Researcher: The target is a Sema domain-containing protein from Gnathostomata.

Target sequence: MRPDISEEGHISSLTMKSLTFLFFTVLSGLAAATFPDDSGPLSTGSVDYVRQSVAFVGSGPGTNPGLGESLDVQRILKVNRTLFIGSRDHLYSVDLDAPAVDEMFYNKKLTWRSNQHDIDICRMKGKNEAECRNFIKVLLKRNSSTLFICGTNAYNPVCANYTVSDCCLL

Starting nanobody, numbered sequentially like the target: QVQLQESGGGLVQAGGSLRLSCAASGNTLSYTNSGWYRQAPGKEREFVAAILSSGSTGYADSVKGRFTISRDNAKNTVYLQMNSLKPEDTAVYYCASGFKSYWGQGTQVTVSS

The predicted pose of the binder on its target:
Amino acid sequence: MRPDISEEGHISSLTMKSLTFLFFTVLSGLAAATFPDDSGPLSTGSVDYVRQSVAFVGSGPGTNPGLGESLDVQRILKVNRTLFIGSRDHLYSVDLDAPAVDEMFYNKKLTWRSNQHDIDICRMKGKNEAECRNFIKVLLKRNSSTLFICGTNAYNPVCANYTVSDCCLL
Amino acid sequence: QVQLQESGGGLVQAGGSLRLSCAASGNTLSYTNSGWYRQAPGKEREFVAAILSSGSTGYADSVKGRFTISRDNAKNTVYLQMNSLKPEDTAVYYCASGFKSYWGQGTQVTVSS
């Protein structure tokens, strides 16, 4: 059955173009499962604005800012007025009700480094030393008194339970 | 000056066992970390097992429970006991020591189905 070039050709041509467009659209969706690009930011902000805000940069009472290792935040958990910050090798607690002007200080710092033998195996596997540190990737409140924490431990993951008092009194 | 010599490779049926040896001269294996690596045709060399100077061991996930690395300090030799071999274990196996500073020439392991 061949369409007439006059009006049937026009109708068949529009039908063929519509079917081709629909078929192409469906195939494109099936062949590439993509999402639309996210919206861009409303505006860019100045770094000076950050200096006007109270921030946590890993400092505690009596520490000298800028002398410690860089803060590498992995997970954040708020429990009531306490903020728990899981980073590389460390878990911090911050009291949100403590007075702060330029920066917040941790009130407790739990250090949890990778085991040395796991570090050595990690390096034999071809990872560099920075990759073999302990990155806290799970930080959950298990119950009213217990935190459940997991770290990478030099590519040999480990988990532990801590009482809230062992990590962060108050 | 440091030389590593692998031996014990060969052809074996699936489910079988082989024991690889790596004899060292020019260094003392108990003072360093040693390991086994393997390379299948068309693939990159991959980690298999390590034994640290302390005697602590580590394994690739694909071989855990089937392979055992050990060291005989008196013979200055590292071993890889390979049990429950699979066709996927077919590769050239290399010994390394001094972390990964020294390598042997390799020994072929072929696992037939």
């Amino acid at each position: 059955m061949r369409p007439d070039i006059s009006e049937e050709g026009h109708i068949s041509s529009l039908t063929m173009k519509s079917l081709t467009f629909l078929f192409f659209t469906v195939l494109s969706g099936l062949a590439a499962a993509t999402f639309p690009d996210d919206s861009g930011p409303l505006s860019t902000g100045s770094v000076d604005y950050v200096r006007q805000s109270v921030a946590f940069v890993g400092s505690g009472p009596g520490t000298n800012p800028g002398l410690g290792e860089s803060l590498d935040v992995q997970r954040i958990l708020k429990v009531n007025r306490t903020l728990f910050i899981g980073s590389r090798d460390h878990l911090y607690s911050v009291d949100l009700d403590a007075p702060a002007v330029d920066e917040m200080f941790y009130n407790k710092k739990l250090t949890w480094r990778s085991n040395q033998h796991d570090i050595d195996i990690c390096r034999m596997k071809g990872k560099n030393e920075a990759e073999c540190r302990n990155f806290i990737k799970v930080l959950l409140k298990r119950n009213s008194s217990t935190l459940f924490i997991c770290g990478t431990n030099a590519y040999n993951p480990v988990c532990a339970n801590y009482t809230v008092s062992d990590c962060c009194l108050l | 000056q440091v030389q590593l010599q692998e031996s014990g490779g060969g052809l074996v049926q699936a489910g079988g066992s082989l024991r690889l040896s790596c004899a060292a001269s020019g260094n003392t294996l108990s003072y360093t970390n040693s390991g086994w690596y393997r390379q299948a045709p068309g693939k990159e060399r991959e980690f298999v097992a390590a034994i640290l100077s302390s005697g602590s061991t580590g394994y690739a996930d694909s071989v855990k429970g089937r392979f055992t690395i050990s060291r005989d300090n008196a013979k200055n030799t590292v071993y890889l006991q390979m049990n429950s071999l699979k066709p996927e274990d077919t590769a050239v196996y290399y010994c390394a020591s001094g972390f990964k500073s020294y390598w042997g020439q390799g020994t072929q392991v072929t696992v037939s189905s």

All structures and binding effects here are computed predictions, not experimental measurements.

The first round pairs N33V in the binder's CDR1 with L52S in CDR2. Is predicted binding stronger or weaker?

Modeller: Much weaker. Binder Asn33 grazes target Met124, while Leu52 rests against His117, Asp120 and Ile121 on the same target helix. The variant has no reliable placement. Small, polar serine probably cannot replace leucine's nonpolar surface, though valine may contribute too. The starting nanobody remains the best design so far.

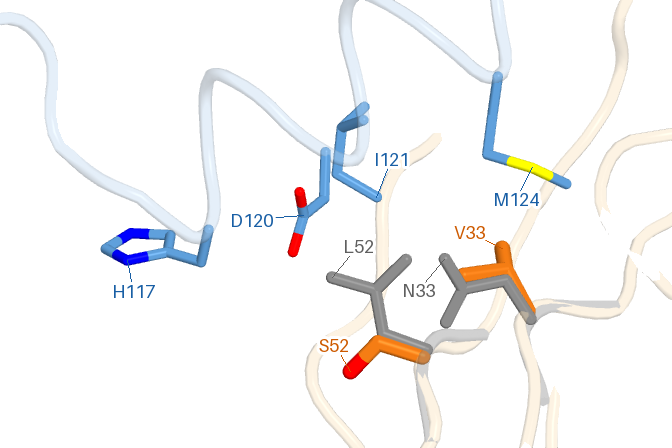
L52S and N33V overlaid on the earlier pose near target His117, Asp120, Ile121 and Met124, with old side chains gray, new ones orange and target residues blue. Only one of the repeated predictions is pictured each time, with dashes for its possible hydrogen bonds; the description keeps to bonds found in a majority of the models.

Researcher: Do A50V in CDR2 and F99Y in CDR3 improve predicted binding, or are they a liability?

Modeller: They're a large liability. Binder Ala50 sits against target Met124, and Phe99 against Arg123 and Met124. After the mutations, the binding position is uncertain. Both add bulk near that methionine, so crowding is plausible, and tyrosine's hydroxyl may lack a partner.

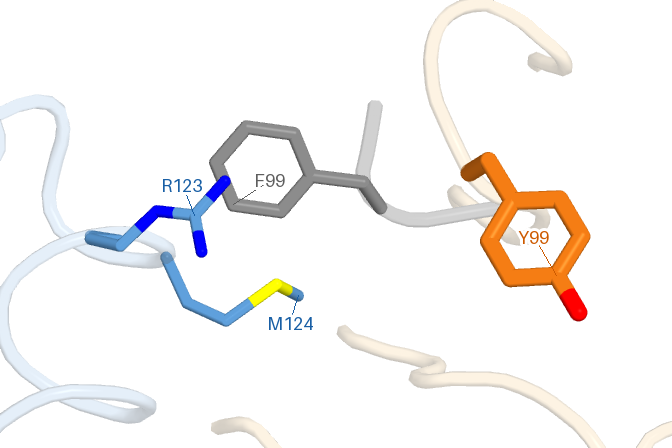
F99Y overlaid on the earlier pose beside target Arg123 and Met124.

Researcher: Does predicted binding survive S34T in CDR1 and K100R in CDR3 intact?

Modeller: No, it weakens. Binder Thr34 only brushes target Met124, as serine does. Lys100 lightly touches target Met124 and Gly126, and arginine extends that faint contact to Arg123 and Lys125. These contacts don't explain the decline, and neither mutation is kept.

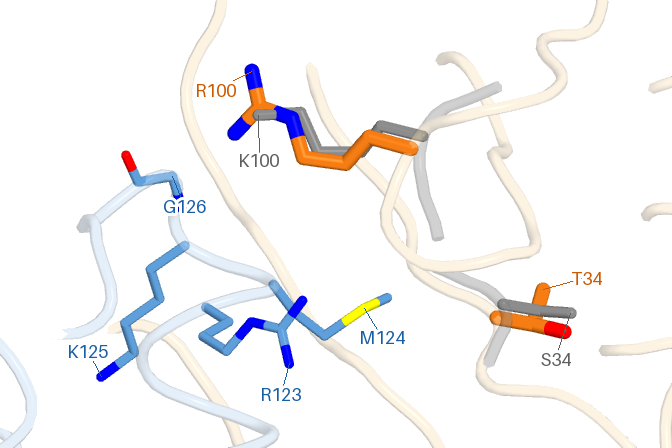
K100R and S34T with target Arg123, Met124, Lys125 and Gly126.

Researcher: With S56A in CDR2 and F99L, is binding predicted to be stronger or weaker?

Modeller: Far weaker. Binder Ser56 has only a glancing contact with target His117, whereas Phe99 lies firmly against Arg123 and Met124. No dependable arrangement emerges for the variant. Leucine is still hydrophobic, but it may be a poor substitute for a flat ring against those long side chains.

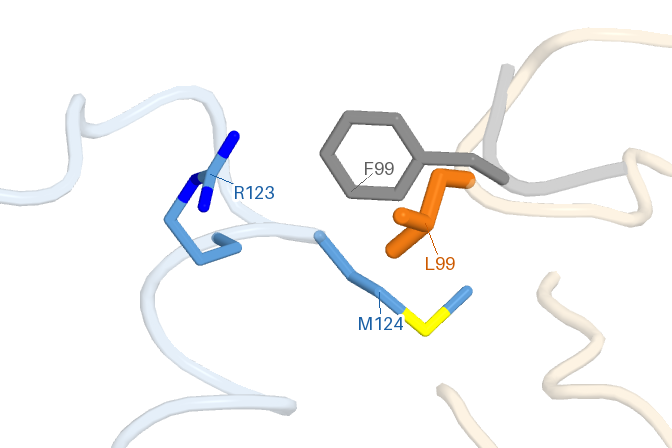
F99L beside target Arg123 and Met124.

Researcher: Is L52P with F99L expected to help or hurt?

Modeller: It hurts badly, leaving no trustworthy complex. Both replaced binder residues make substantial contacts, Leu52 around target Ile121 and Phe99 around Met124. Proline has less reach than leucine and constrains the backbone, so the pair may loosen the hold on both parts of the helix.

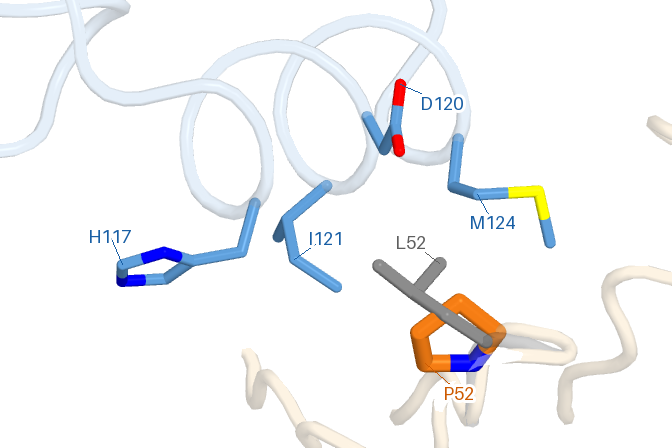
L52P overlaid on the earlier pose near target His117, Asp120, Ile121 and Met124.

Researcher: Does modelled binding hold up under T57R and G58L, both in CDR2?

Modeller: No, it falls sharply. Binder Thr57 and Gly58 each skim target Ile121, and the variant cannot be placed with confidence. Leucine might seem a natural partner for isoleucine, but two larger side chains may not fit here together.

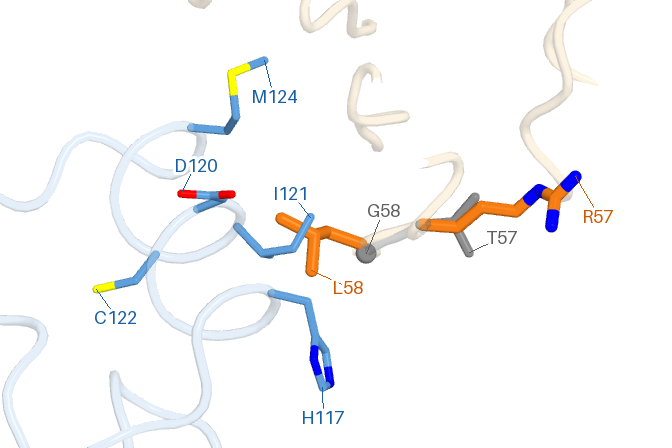
G58L and T57R overlaid on the earlier pose near target His117, Asp120, Ile121 and Met124.

Researcher: Which word fits predicted binding with S34N and G58R, stronger or weaker?

Modeller: Weaker, by a wide margin. Binder Ser34 and Gly58 have marginal contacts with target Met124 and Ile121 respectively, and the variant's position is unresolved. Arginine could bring unwelcome length and positive charge near target Lys125, although asparagine's share is unknown.

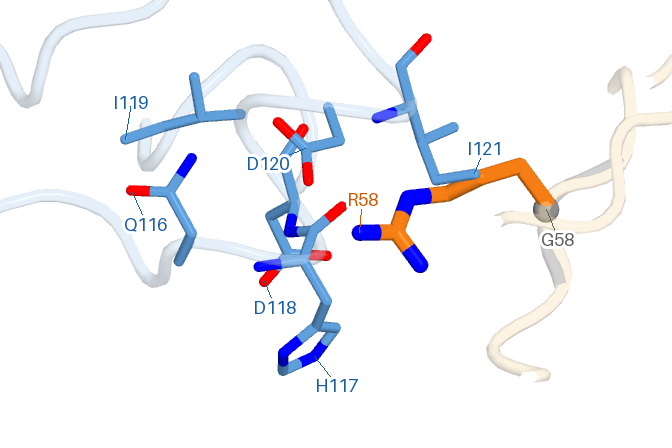
G58R overlaid on the earlier pose near target His117, Asp120 and Ile121.

Researcher: Are F99L and K100Y, neighbours in CDR3, a predicted improvement or a liability?

Modeller: A serious liability, with no credible binding geometry. The binder gives up the Phe99 ring against target Arg123 and Met124, and the flexible lysine near Gly126. An aromatic residue one position along apparently doesn't compensate.

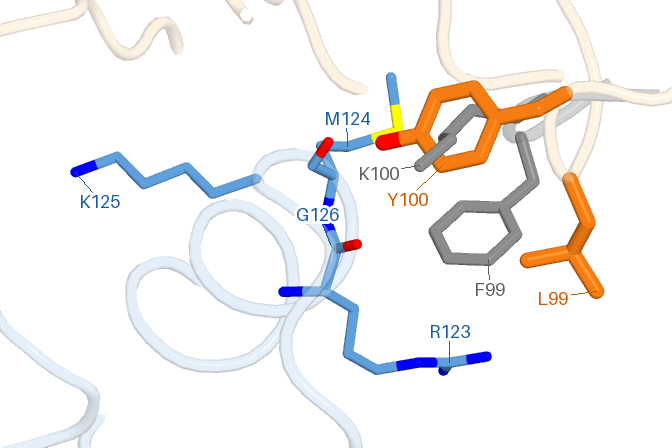
F99L and K100Y overlaid on the earlier pose beside target Arg123, Met124, Lys125 and Gly126.

Researcher: Does predicted binding come through S34M and K100Y intact?

Modeller: No, it drops steeply. Binder Ser34 and Lys100 both lie at the fringe of target Met124, and their replacements give no settled complex, even with Phe99 present. Methionine may be too big for its site, or tyrosine too rigid. The pair doesn't distinguish these possibilities.

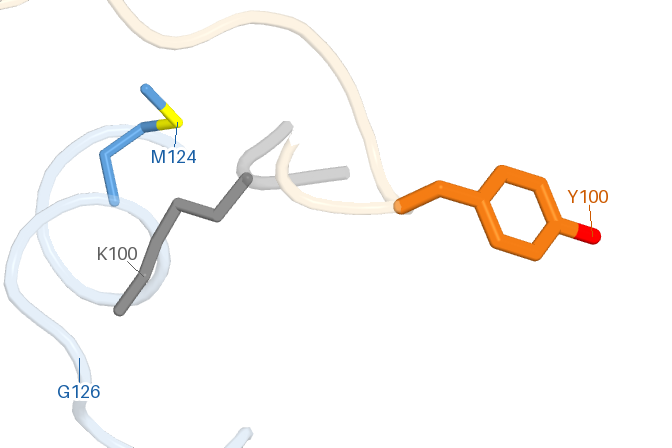
K100Y overlaid on the earlier pose near target Met124 and Gly126.

Researcher: Do N33G and S34F in CDR1 make computed binding stronger or weaker?

Modeller: Much weaker. The original binder residues just reach target Met124, and the variant's contacts can't be assigned reliably. Glycine frees the backbone while phenylalanine adds a large ring, and either could disturb the shape of CDR1.

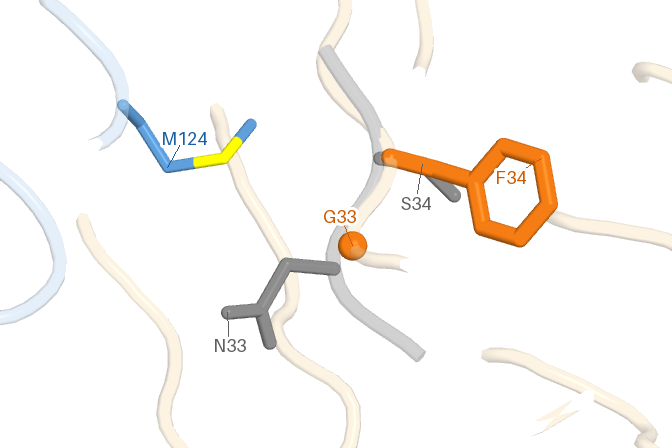
N33G and S34F with target Met124.

Researcher: Are N33S and T57V a predicted gain or a liability?

Modeller: A major liability. Binder Asn33 grazes target Met124 and Thr57 grazes Ile121, yet these modest substitutions leave the complex poorly defined. Such light contacts don't account for so large an effect.

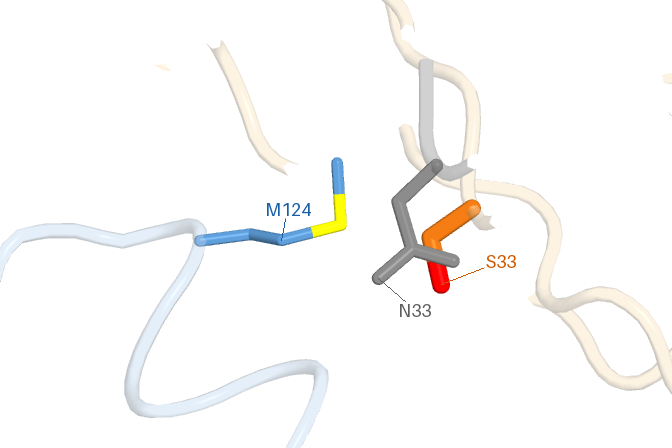
N33S beside target Met124.

Researcher: Is binding expected to withstand G35M in CDR1 together with G58M?

Modeller: No, it weakens greatly. Binder Gly35 lies just within reach of target Met124, and Gly58 of Ile121. With methionines there, no convincing placement appears. Glycine takes up minimal room, so a long side chain at either site may hold the helix away.

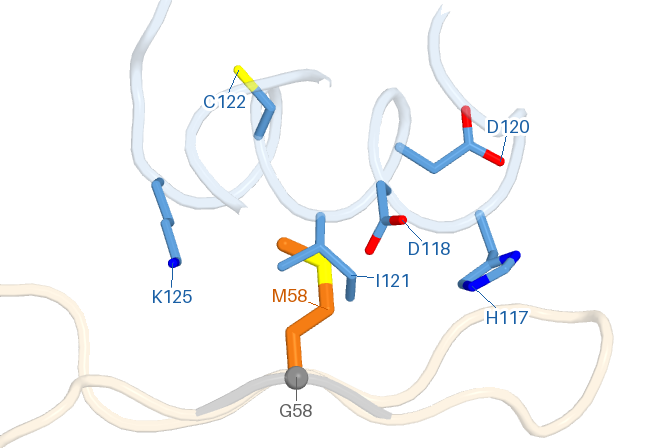
G58M overlaid on the earlier pose near target Asp120, Ile121 and Lys125.

Researcher: For Y59E in CDR2 with F99Q, is the prediction stronger or weaker binding?

Modeller: Far weaker. Binder Tyr59 brushes target Lys125, so glutamate could in principle offer a charge partner, but the variant's orientation is too uncertain to show one. Polar glutamine also removes the ring against target Arg123 and Met124, which I suspect is costly.

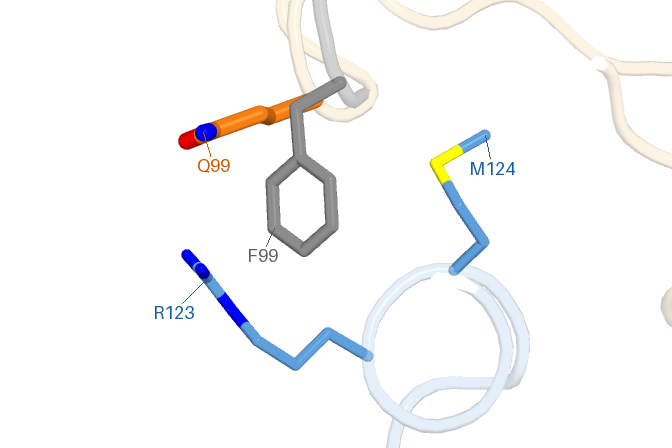
F99Q overlaid on the earlier pose beside target Arg123 and Met124.

Researcher: Do G35R and K100R improve modelled binding or detract from it?

Modeller: They detract heavily. Binder Gly35 and Lys100 both touch target Met124 lightly, and the variant finds no reliable fit. Arginine at 100 is compatible with a defined complex in the S34T round, so I suspect crowding at 35. The starting nanobody is still the best design so far.

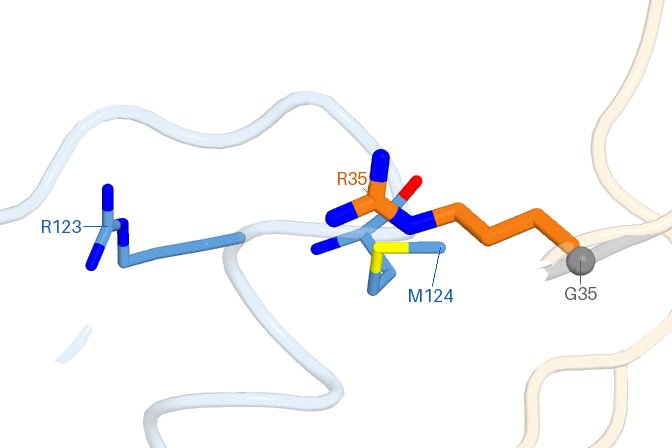
G35R overlaid on the earlier pose near target Arg123 and Met124.

Researcher: Does predicted binding survive G58D and K100R intact?

Modeller: Yes, and it improves. Where binder Gly58 only skims target Ile121, aspartate sits against it and forms a salt bridge with target Lys125. Binder Arg100 presses against target Met124 and Gly126, which lysine only brushes.

A short, negative side chain plausibly suits position 58 better than leucine, methionine or arginine because it complements that lysine. Since K100R also appears in weaker variants, aspartate is an attractive explanation, but neither mutation is tested alone. Both carry forward into the best design so far.

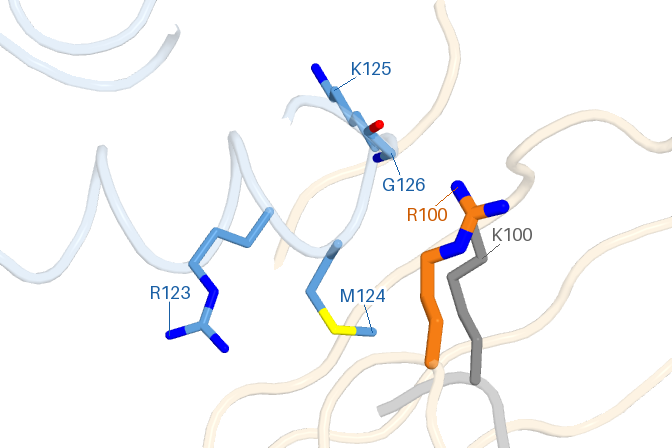
K100R beside target Arg123, Met124, Lys125 and Gly126.

Researcher: On that background, do Y31T and N33P in CDR1 make predicted binding stronger or weaker?

Modeller: Stronger. Binder position 31 has no persistent target contact as either tyrosine or threonine. Asn33 lightly touches target Asp120 and Met124, while proline nestles against Met124. Its ring may supply both nonpolar surface and backbone restraint, a combination valine, glycine and serine lack. Those come with different partner mutations, however, and Thr31 could act indirectly. Both mutations are kept.

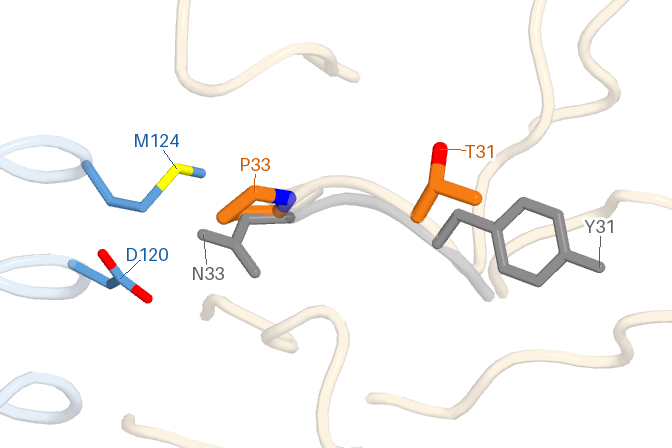
N33P and Y31T with target Asp120 and Met124.

Researcher: Which design is best overall?

Modeller: The one carrying Y31T, N33P, G58D and K100R. Its predicted binding is far better than the starting nanobody's, although confidence in the modelled interface is only moderate.

Final sequence: QVQLQESGGGLVQAGGSLRLSCAASGNTLSTTPSGWYRQAPGKEREFVAAILSSGSTDYADSVKGRFTISRDNAKNTVYLQMNSLKPEDTAVYYCASGFRSYWGQGTQVTVSS

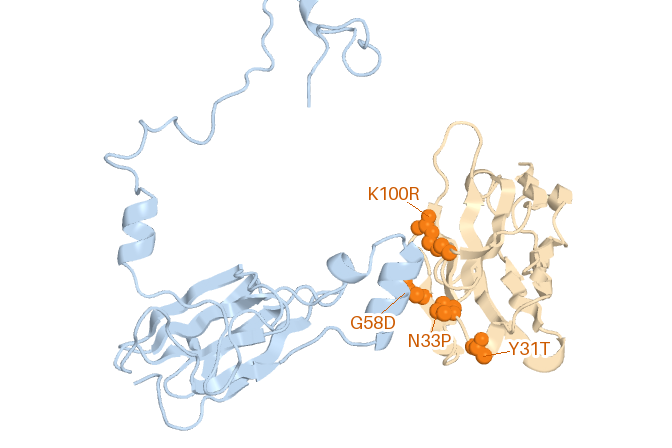
The whole final complex, with the target pale blue, the binder pale orange and side chains that differ from the start as orange spheres.

Researcher: What does this target want from a binder?

Modeller: The predictions favor a close fit along the target's helix from His117 to Lys125 and the adjoining loop residue Gly126, centred on Met124. That methionine is met by compact, nonpolar Pro33 and Ala50 from the binder, along with aromatic Phe99, which also lies against target Asp120 and Arg123. Binder Leu52 supplies a hydrophobic surface for target His117, Asp120 and Ile121. In the binder's framework, Tyr37 hydrogen-bonds to the backbone of target Met124 and Phe47 rests against Lys125, though neither is varied.

Around that core, the predictions favor short, acidic Asp58 on the binder, touching target Ile121 and pairing with Lys125. It comes together with the long side chain of binder Arg100, which covers target Met124 and Gly126 and hydrogen-bonds to the backbone of Lys125.

They disfavor replacing binder Leu52 or Phe99, enlarging Ser34, Gly35 or Ala50, and putting bulky hydrophobic or positive side chains at 58. Every round changes two residues, so these cautions about single positions remain inferences.